Engineer: The target is an HPt domain-containing protein from Cyclobacteriaceae.

Target sequence: MYKQIKPDMIFHYFDQDIELINEILELVMDLNIQDLKQLMPLYDLGEIAAIKQKFHKSKPVFGFLGASGVNQHIEKIEEDIQNKFPIHHNELLVLLDELETDLQDFLKKTMDKKDLS

Starting nanobody, numbered sequentially along the chain: EVQLVESGGGVVQPGGSLRLSCAASGFTFHLSVMYWYRQAAGIERELIASILVPGLTDYVDSVKGRFTISRDNSENTMYLQMNSLRAEDTGLYYCAAISLLSFLRPDEPEYWGQGTLVTVSS

Co-folded model of the target and the binder:
């Protein structure tokens, strides 16, 4: 079973469109997840507003994946990015790795179903 | 052809309420991020609310608790319920949209309506 995503929400949101789901999830892994894995340089430069913008962009995306646990952690950091980012950043990276693994496994299953259809 | 058509603007007393609508066509509505912007005289347009799905909304502080953004994907329509209206809420209200695929990249709203006027007269 998946740690972070809810497949029923994904299928419902995208009207069971496997090709669209695959395209969207590949973009999420290539862009949004990678952006959030690379926040430490922004923090080191004091770019707190840029971090907030990355969070703002990612939360809706993770919402339609059913990844409420990741979003709740992001919201905890957003309360005070300056002080909470260094405390909670490593756990965010763990959650993002779990999310990415879930998406990779989910995409593998949806590609296998497409080939059998 | 993409179209966003606002309606529901008007004149209201302070403390009153209005409900704005944005009828959309020409794109896959439920796969879009929808926005309300407003523009007061002499000021640049400001984002006031956004929605992707009913539980994923965002508001600027000045309207939080008073305005509610919502959408009905079966009617391809977005709404803004505005309560406890104040004189400072007077302005031209625009709906705007971006497709989900464009939203995943750095981008700005792709489509804009023509605006609907809201006047809160003292």
């Amino acid at each position: 079973m998946y740690k972070q995503i809810k497949p029923d929400m994904i299928f419902h949101y995208f009207d069971q469109d496997i090709e669209l789901i695959n395209e969207i999830l590949e973009l999420v892994m290539d862009l949004n997840i990678q952006d959030l894995k690379q926040l430490m340089p922004l923090y080191d430069l004091g770019e707190i507003a840029a971090i907030k913008q990355k969070f703002h962009k990612s939360k809706p995306v993770f919402g339609f994946l059913g990844a409420s646990g990741v979003n709740q952690h992001i919201e905890k950091i957003e309360e005070d990015i300056q002080n909470k980012f260094p405390i909670h950043h490593n756990e965010l990276l763990v959650l993002l790795d779990e999310l990415e693994t879930d998406l990779q496994d989910f995409l593998k299953k949806t590609m296998d179903k497409k080939d059998l259809s | 052809e993409v179209q966003l058509v606002e309606s529901g603007g008007g004149v209201v007393q302070p403390g009153g309420s209005l409900r704005l609508s944005c009828a959309a066509s020409g794109f896959t509505f439920h796969l879009s991020v929808m926005y309300w912007y407003r523009q007061a005289a002499g000021i640049e347009r400001e984002l006031i609310a956004s929605i992707l799905v009913p539980g994923l909304t965002d508001y600027v502080d000045s309207v939080k608790g008073r305005f509610t953004i919502s959408r009905d994907n079966s009617e391809n329509t977005m709404y803004l319920q505005m309560n406890s209206l104040r004189a400072e809420d007077t302005g031209l209200y625009y709906c705007a949209a971006i497709s989900l695929l464009s939203f995943l990249r750095p981008d700005e709203p792709e489509y804009w309506g023509q605006g609907t006027l809201v006047t809160v007269s003292s």

Analyst: Every structure here is a prediction, and every binding outcome is inferred from those structures rather than measured.

Engineer: Pick the right word for predicted binding with the nanobody substitutions L52→Y and P54→G: stronger or weaker?

Analyst: Stronger by a large margin, in the prediction. Both sit in CDR2. L52 rests against target P60 and F64, while Y52 keeps P60 and hydrogen-bonds to target H56. P54 has no steady contact, but the G54 backbone hydrogen-bonds to target Y13. Binder H30 and L31 each lose a contact with Y13, and binder F103 leaves P60. Glycine's flexibility may help the loop settle, though neither substitution can take the credit alone. This mutant becomes the reference, which new substitutions are built on and compared with.

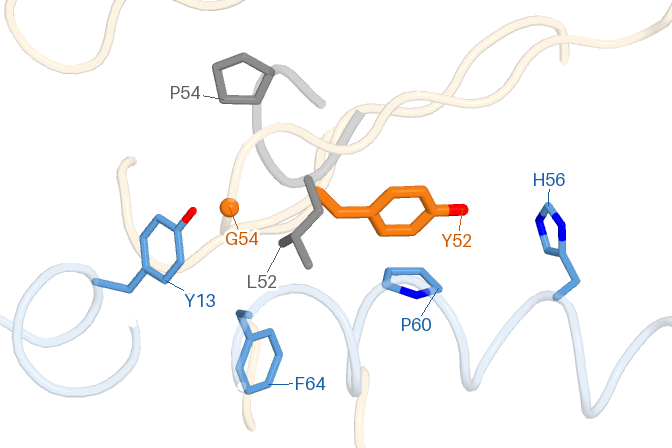
L52→Y and P54→G near target Y13, H56, P60 and F64, with old side chains gray, new ones orange and target residues blue. Dashes in these pictures mark polar contacts in a single prediction; only those that persist from model to model count as bonds in the text.

Engineer: What's L56→Y likely to do to binding?

Analyst: Likely enhance it. In CDR2, L56 touches only target P60, whereas tyrosine lies against both K59 and P60. The broad ring plausibly covers more of the lysine's hydrocarbon stem, although binder Y52 loses its hydrogen bond to target H56. Y56 joins the reference.

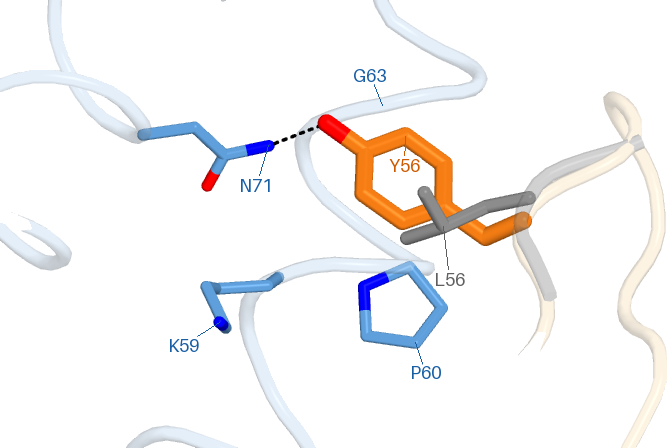
L56→Y beside target K59, P60, G63 and N71.

Engineer: Give a verdict on P106→S: tighter, looser, or the same predicted binding?

Analyst: Tighter, as modelled. Proline and serine both only graze target K57 from this CDR3 position, but neighbouring binder D107 gains a salt bridge to that lysine. Removing proline's backbone constraint may let the loop sit better, though the bridge need not be the cause. S106 is carried forward.

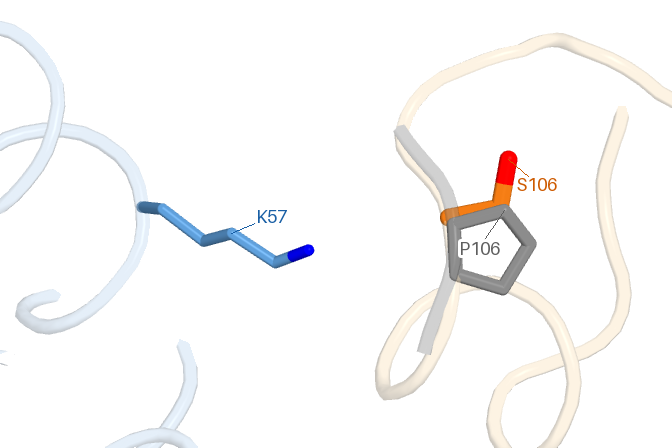
P106→S near target K57.

Engineer: Relative to the reference, would Y56→Q be expected to raise or lower binding?

Analyst: Lower it, most likely. In the current reference, Y56 lies against target K59 and P60 and also hydrogen-bonds to K59. Glutamine keeps only P60, and binder V53 loses target F14 and F64. A flexible amide seems a poor replacement for the ring here, so Y56 stays.

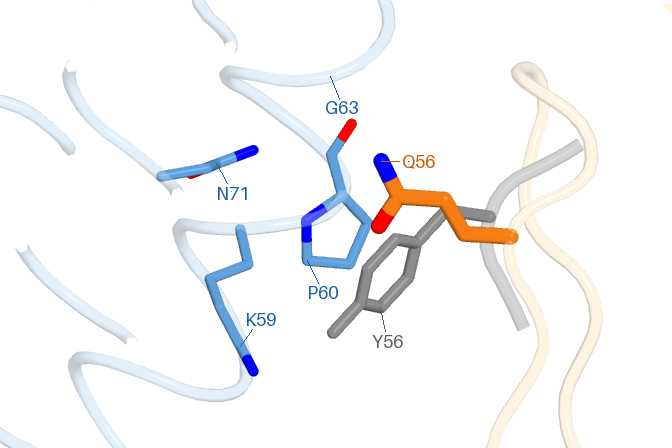
Y56→Q beside target K59, P60, G63 and N71.

Engineer: Is binding predicted to be stronger or weaker with G54→L?

Analyst: Much weaker, by the prediction. G54 now only brushes target Y13, while leucine presses against Y13, G63 and F64. Meanwhile binder H30 loses its hydrogen bond and packing with target D15, and binder V53 loses target F14. The added bulk probably displaces its neighbours, so new contacts can come at a net cost. The reference keeps glycine.

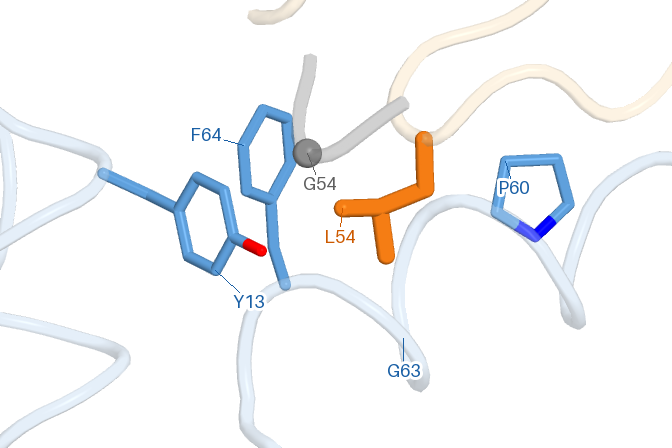
G54→L among target Y13, P60, G63 and F64.

Engineer: What are L31→R and V53→I together likely to do to binding?

Analyst: Likely diminish it. In CDR1, R31 keeps leucine's contacts with target F14 and L20 and adds a salt bridge to D15. In CDR2, I53 retains target Y13 and F64 but loses valine's contact with F14. Binder H30 and D58 also stop packing against target D15 and H56, respectively. The bridge apparently cannot offset the disturbed fit, but either substitution could be responsible. Neither is kept.

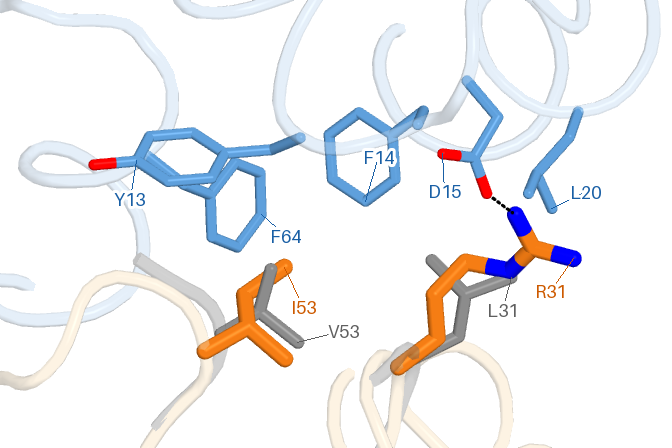
L31→R and V53→I with target Y13, F14, D15, L20 and F64.

Engineer: Your verdict on L100→V with S106→E: tighter, looser, or the same in the prediction?

Analyst: Tighter, as computed. Both are in CDR3. The smaller V100 keeps target F14 and F64 while giving up I24. Where S106 merely skims target K57, E106 forms a backbone hydrogen bond to it. That bond or an easier fit for valine could explain the gain; the pair leaves this unresolved. Both enter the reference.

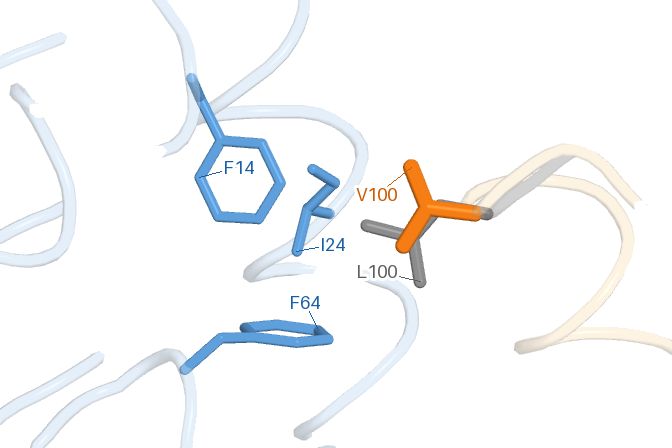
L100→V beside target F14, I24 and F64.

Engineer: Against that reference, would L101→R with L104→D be expected to raise or lower binding?

Analyst: Lower it sharply, most likely. These CDR3 leucines cover a largely nonpolar helical surface: L101 meets target L20, E23 and I24, and L104 meets target I24, L27, V28 and V61. Arginine keeps only E23, adding a salt bridge, and aspartate just hydrogen-bonds to target N32. Binder V100 regains I24, but the lost hydrophobic cover probably outweighs these additions. Both leucines stay.

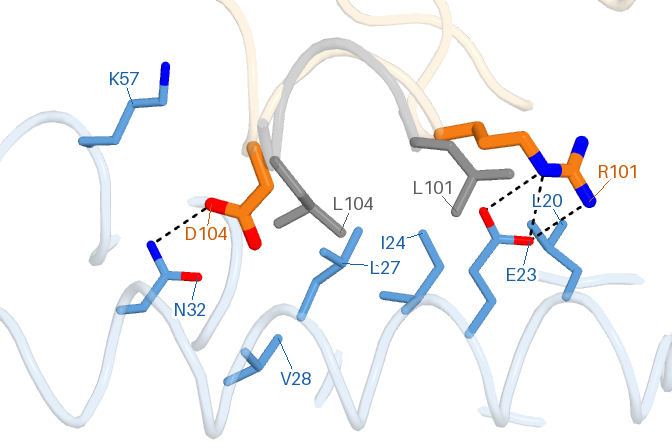
L101→R and L104→D facing target L20, E23, I24, L27, V28 and N32.

Engineer: Pick a word for modelled binding with Y56→L and L101→V: stronger or weaker?

Analyst: Neither; it is predicted to be about equal. L56 gives up tyrosine's hydrogen bond and only grazes target K59, P60 and G63. V101 keeps target E23 but loses L20 and I24. The contacts don't explain this tolerance, especially as tyrosine beats leucine in the earlier comparison. The reference is unchanged.

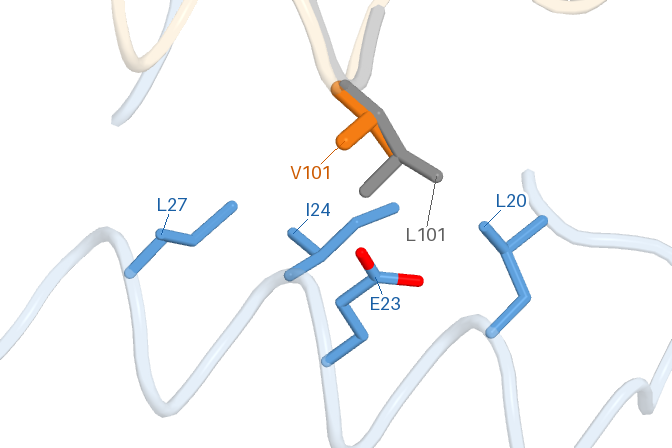
L101→V near target L20, E23, I24 and L27.

Engineer: What's D107→N likely to do to binding?

Analyst: Likely nothing. The neutral amide loses aspartate's salt bridge to target K57 and finds no lasting partner. Binder F103 also loses its backbone hydrogen bond to K57, while binder E106 settles against that lysine and nears the like-charged target D35. The bridge thus appears dispensable in this setting. D107 remains.

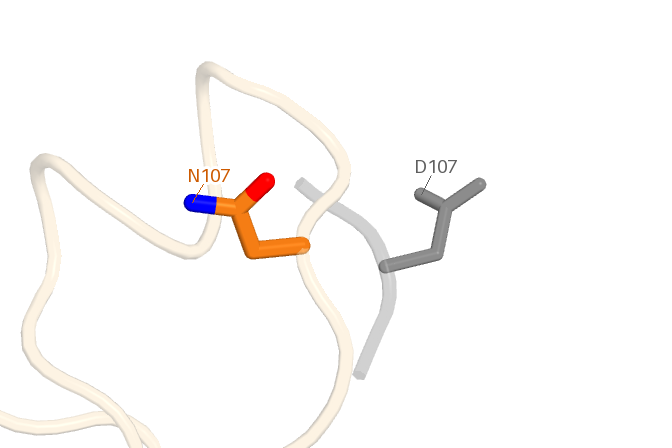
D107→N, with the old binder overlaid on the new pose and no target residue near enough to draw.

Engineer: Give a verdict on F103→V with R105→L: tighter, looser, or the same computed binding?

Analyst: Looser, in the prediction. In CDR3, F103 lies against target K57 and V61 and makes a backbone hydrogen bond to K57; valine holds no steady contact. R105 rests on target L27, whereas leucine only brushes L27 and L31. Both replacements may lack the reach, though their effects can't be separated. Neither is adopted.

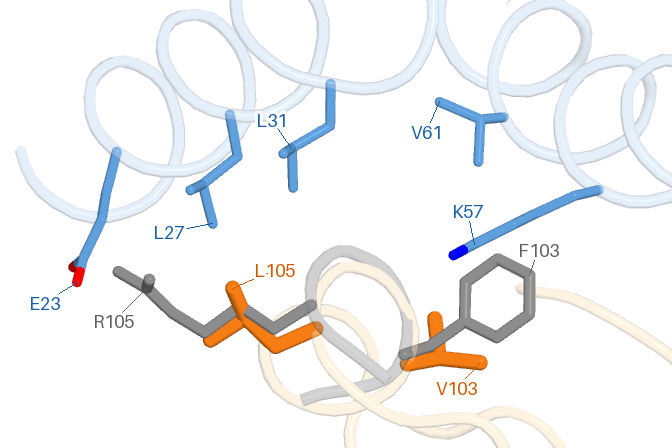
F103→V and R105→L with target E23, L27, L31, K57 and V61.

Engineer: Would L101→I be expected to raise or lower binding relative to the reference?

Analyst: Neither; it would likely leave binding unchanged. Isoleucine preserves leucine's contacts with target L20, E23 and I24 and adds L27. A nonpolar side chain of the same size seems to serve equally well. The reference retains L101.

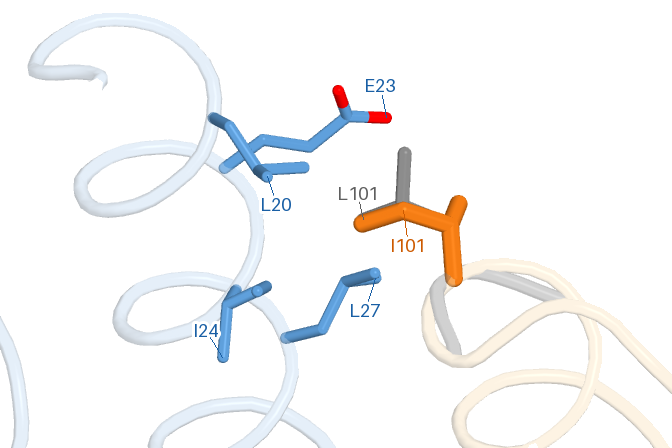
L101→I against target L20, E23, I24 and L27.

Engineer: Is the prediction stronger or weaker binding for the mutant with G54→M and Y56→P?

Analyst: Far weaker, as modelled. Methionine pushes against target Y13, G63 and F64, where glycine hardly reaches Y13. Proline loses tyrosine's hold on target K59 and P60, and binder V53 comes away from target Y13 and F14. Crowding at 54 would echo the leucine result, and proline may also distort CDR2. Both are left behind.

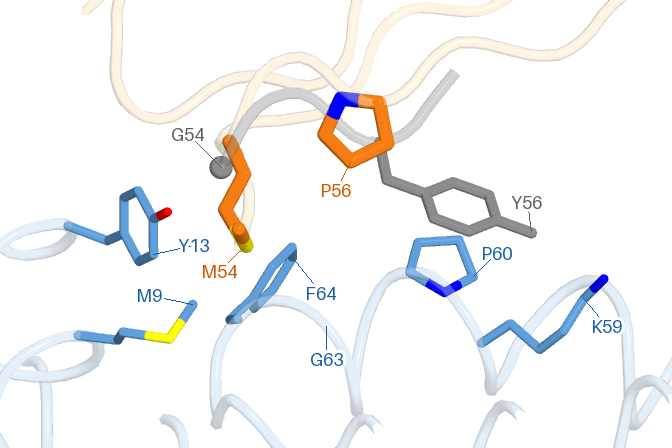
G54→M and Y56→P near target Y13, K59, P60, G63 and F64.

Engineer: What are V53→F and L101→F likely to do to binding?

Analyst: Likely diminish it greatly. F53 keeps target F64 but trades Y13 and F14 for P60. F101 keeps leucine's contacts and adds target L27. Elsewhere, binder H30 and L31 lose packing with target D15 and L20, and binder V100 swaps target F14 for I24. Binder E106 gains a salt bridge to target K54 but approaches the like-charged D35. Such widespread shifts suggest that one or both rings are too bulky. The reference stands.

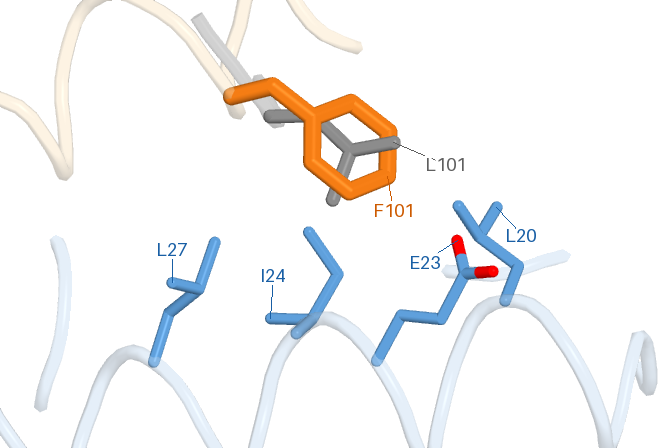
L101→F beside target L20, E23, I24 and L27.

Engineer: And V53→L with F103→E: expected to be tighter, looser, or the same?

Analyst: Much looser, by the prediction. L53 holds target F14 but loses Y13 and F64, and binder V100 loses F14. E103 keeps the backbone hydrogen bond to target K57 and adds a salt bridge, yet gives up the ring's packing against K57 and V61. Charge pairing seems unable to repay the nonpolar contact lost across both sites. Neither is carried forward.

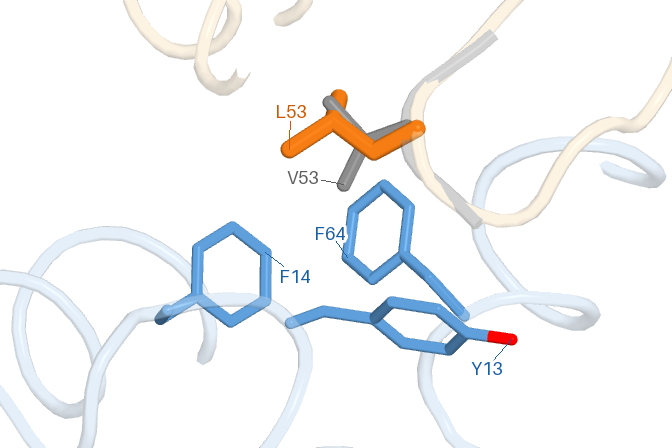
V53→L among target Y13, F14 and F64.

Engineer: Compared with the reference, is F103→H predicted to raise or lower binding?

Analyst: Lower it, most likely. Histidine only skims target K57, losing the backbone hydrogen bond and the contact with target V61. This single substitution suggests that a smaller, more polar ring cannot stand in for phenylalanine. F103 stays.

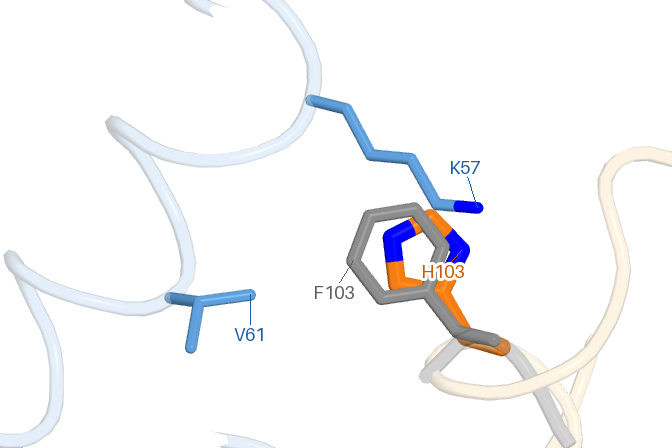
F103→H near target K57 and V61.

Engineer: Which word fits predicted binding with Y52→F and G54→I: stronger or weaker?

Analyst: Weaker, as computed. F52 rests on target P60 just as tyrosine does. I54 replaces glycine's light touch with packing against target Y13, G63 and F64, while binder V53 loses target F14 and binder Y56 stops packing against target K59. Bulk at 54 is again a plausible cause, though the missing hydroxyl isn't tested alone. Neither is kept.

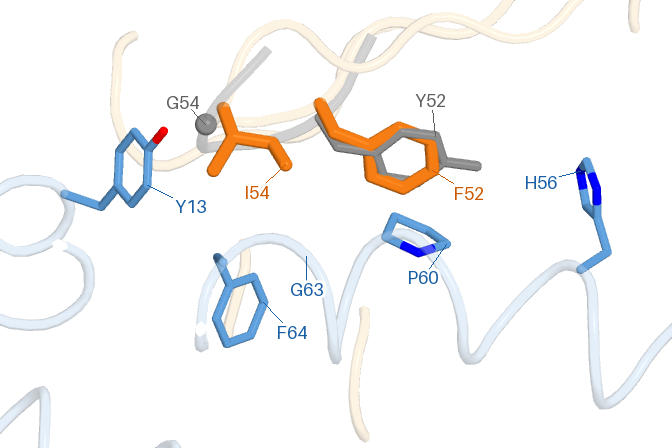
Y52→F and G54→I with target Y13, H56, P60, G63 and F64.

Engineer: Which design is best overall?

Analyst: The one carrying L52→Y, P54→G, L56→Y, L100→V and P106→E, the last by way of serine. It is predicted to bind far better than the start, with a confidently modelled interface.

Its sequence: EVQLVESGGGVVQPGGSLRLSCAASGFTFHLSVMYWYRQAAGIERELIASIYVGGYTDYVDSVKGRFTISRDNSENTMYLQMNSLRAEDTGLYYCAAISVLSFLREDEPEYWGQGTLVTVSS

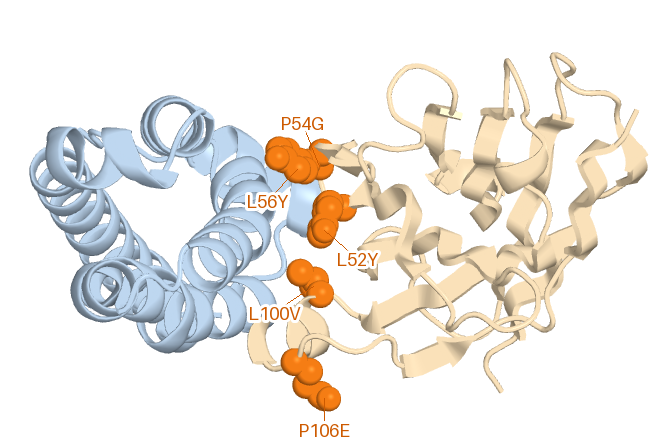
The whole final complex, with the target pale blue, the binder pale orange and side chains that differ from the start as orange spheres.

Engineer: What does this target want from a binder?

Analyst: The predictions favor nonpolar side chains of moderate size on its helices. Binder L31, V53 and V100 gather around target F14, with the valines also meeting F64. Binder L101 and L104 cover the patch around target I24, and isoleucine serves equally at 101. Phenylalanine is favored at binder 103, against target K57 and V61. Tyrosines at binder 52 and 56 suit the surface around target P60, although leucine at 56 is tolerated alongside V101.

They also favor glycine at binder 54 and serine or glutamate over proline at 106. Binder H30, D58 and E106 supply hydrogen bonds to target D15, H56 and K57, while the salt bridge from binder D107 looks optional. The designs predicted to fare worse add bulk at 54, replace F103, put glutamine at 56 or, in paired substitutions, enlarge V53 or exchange hydrophobic packing for charge.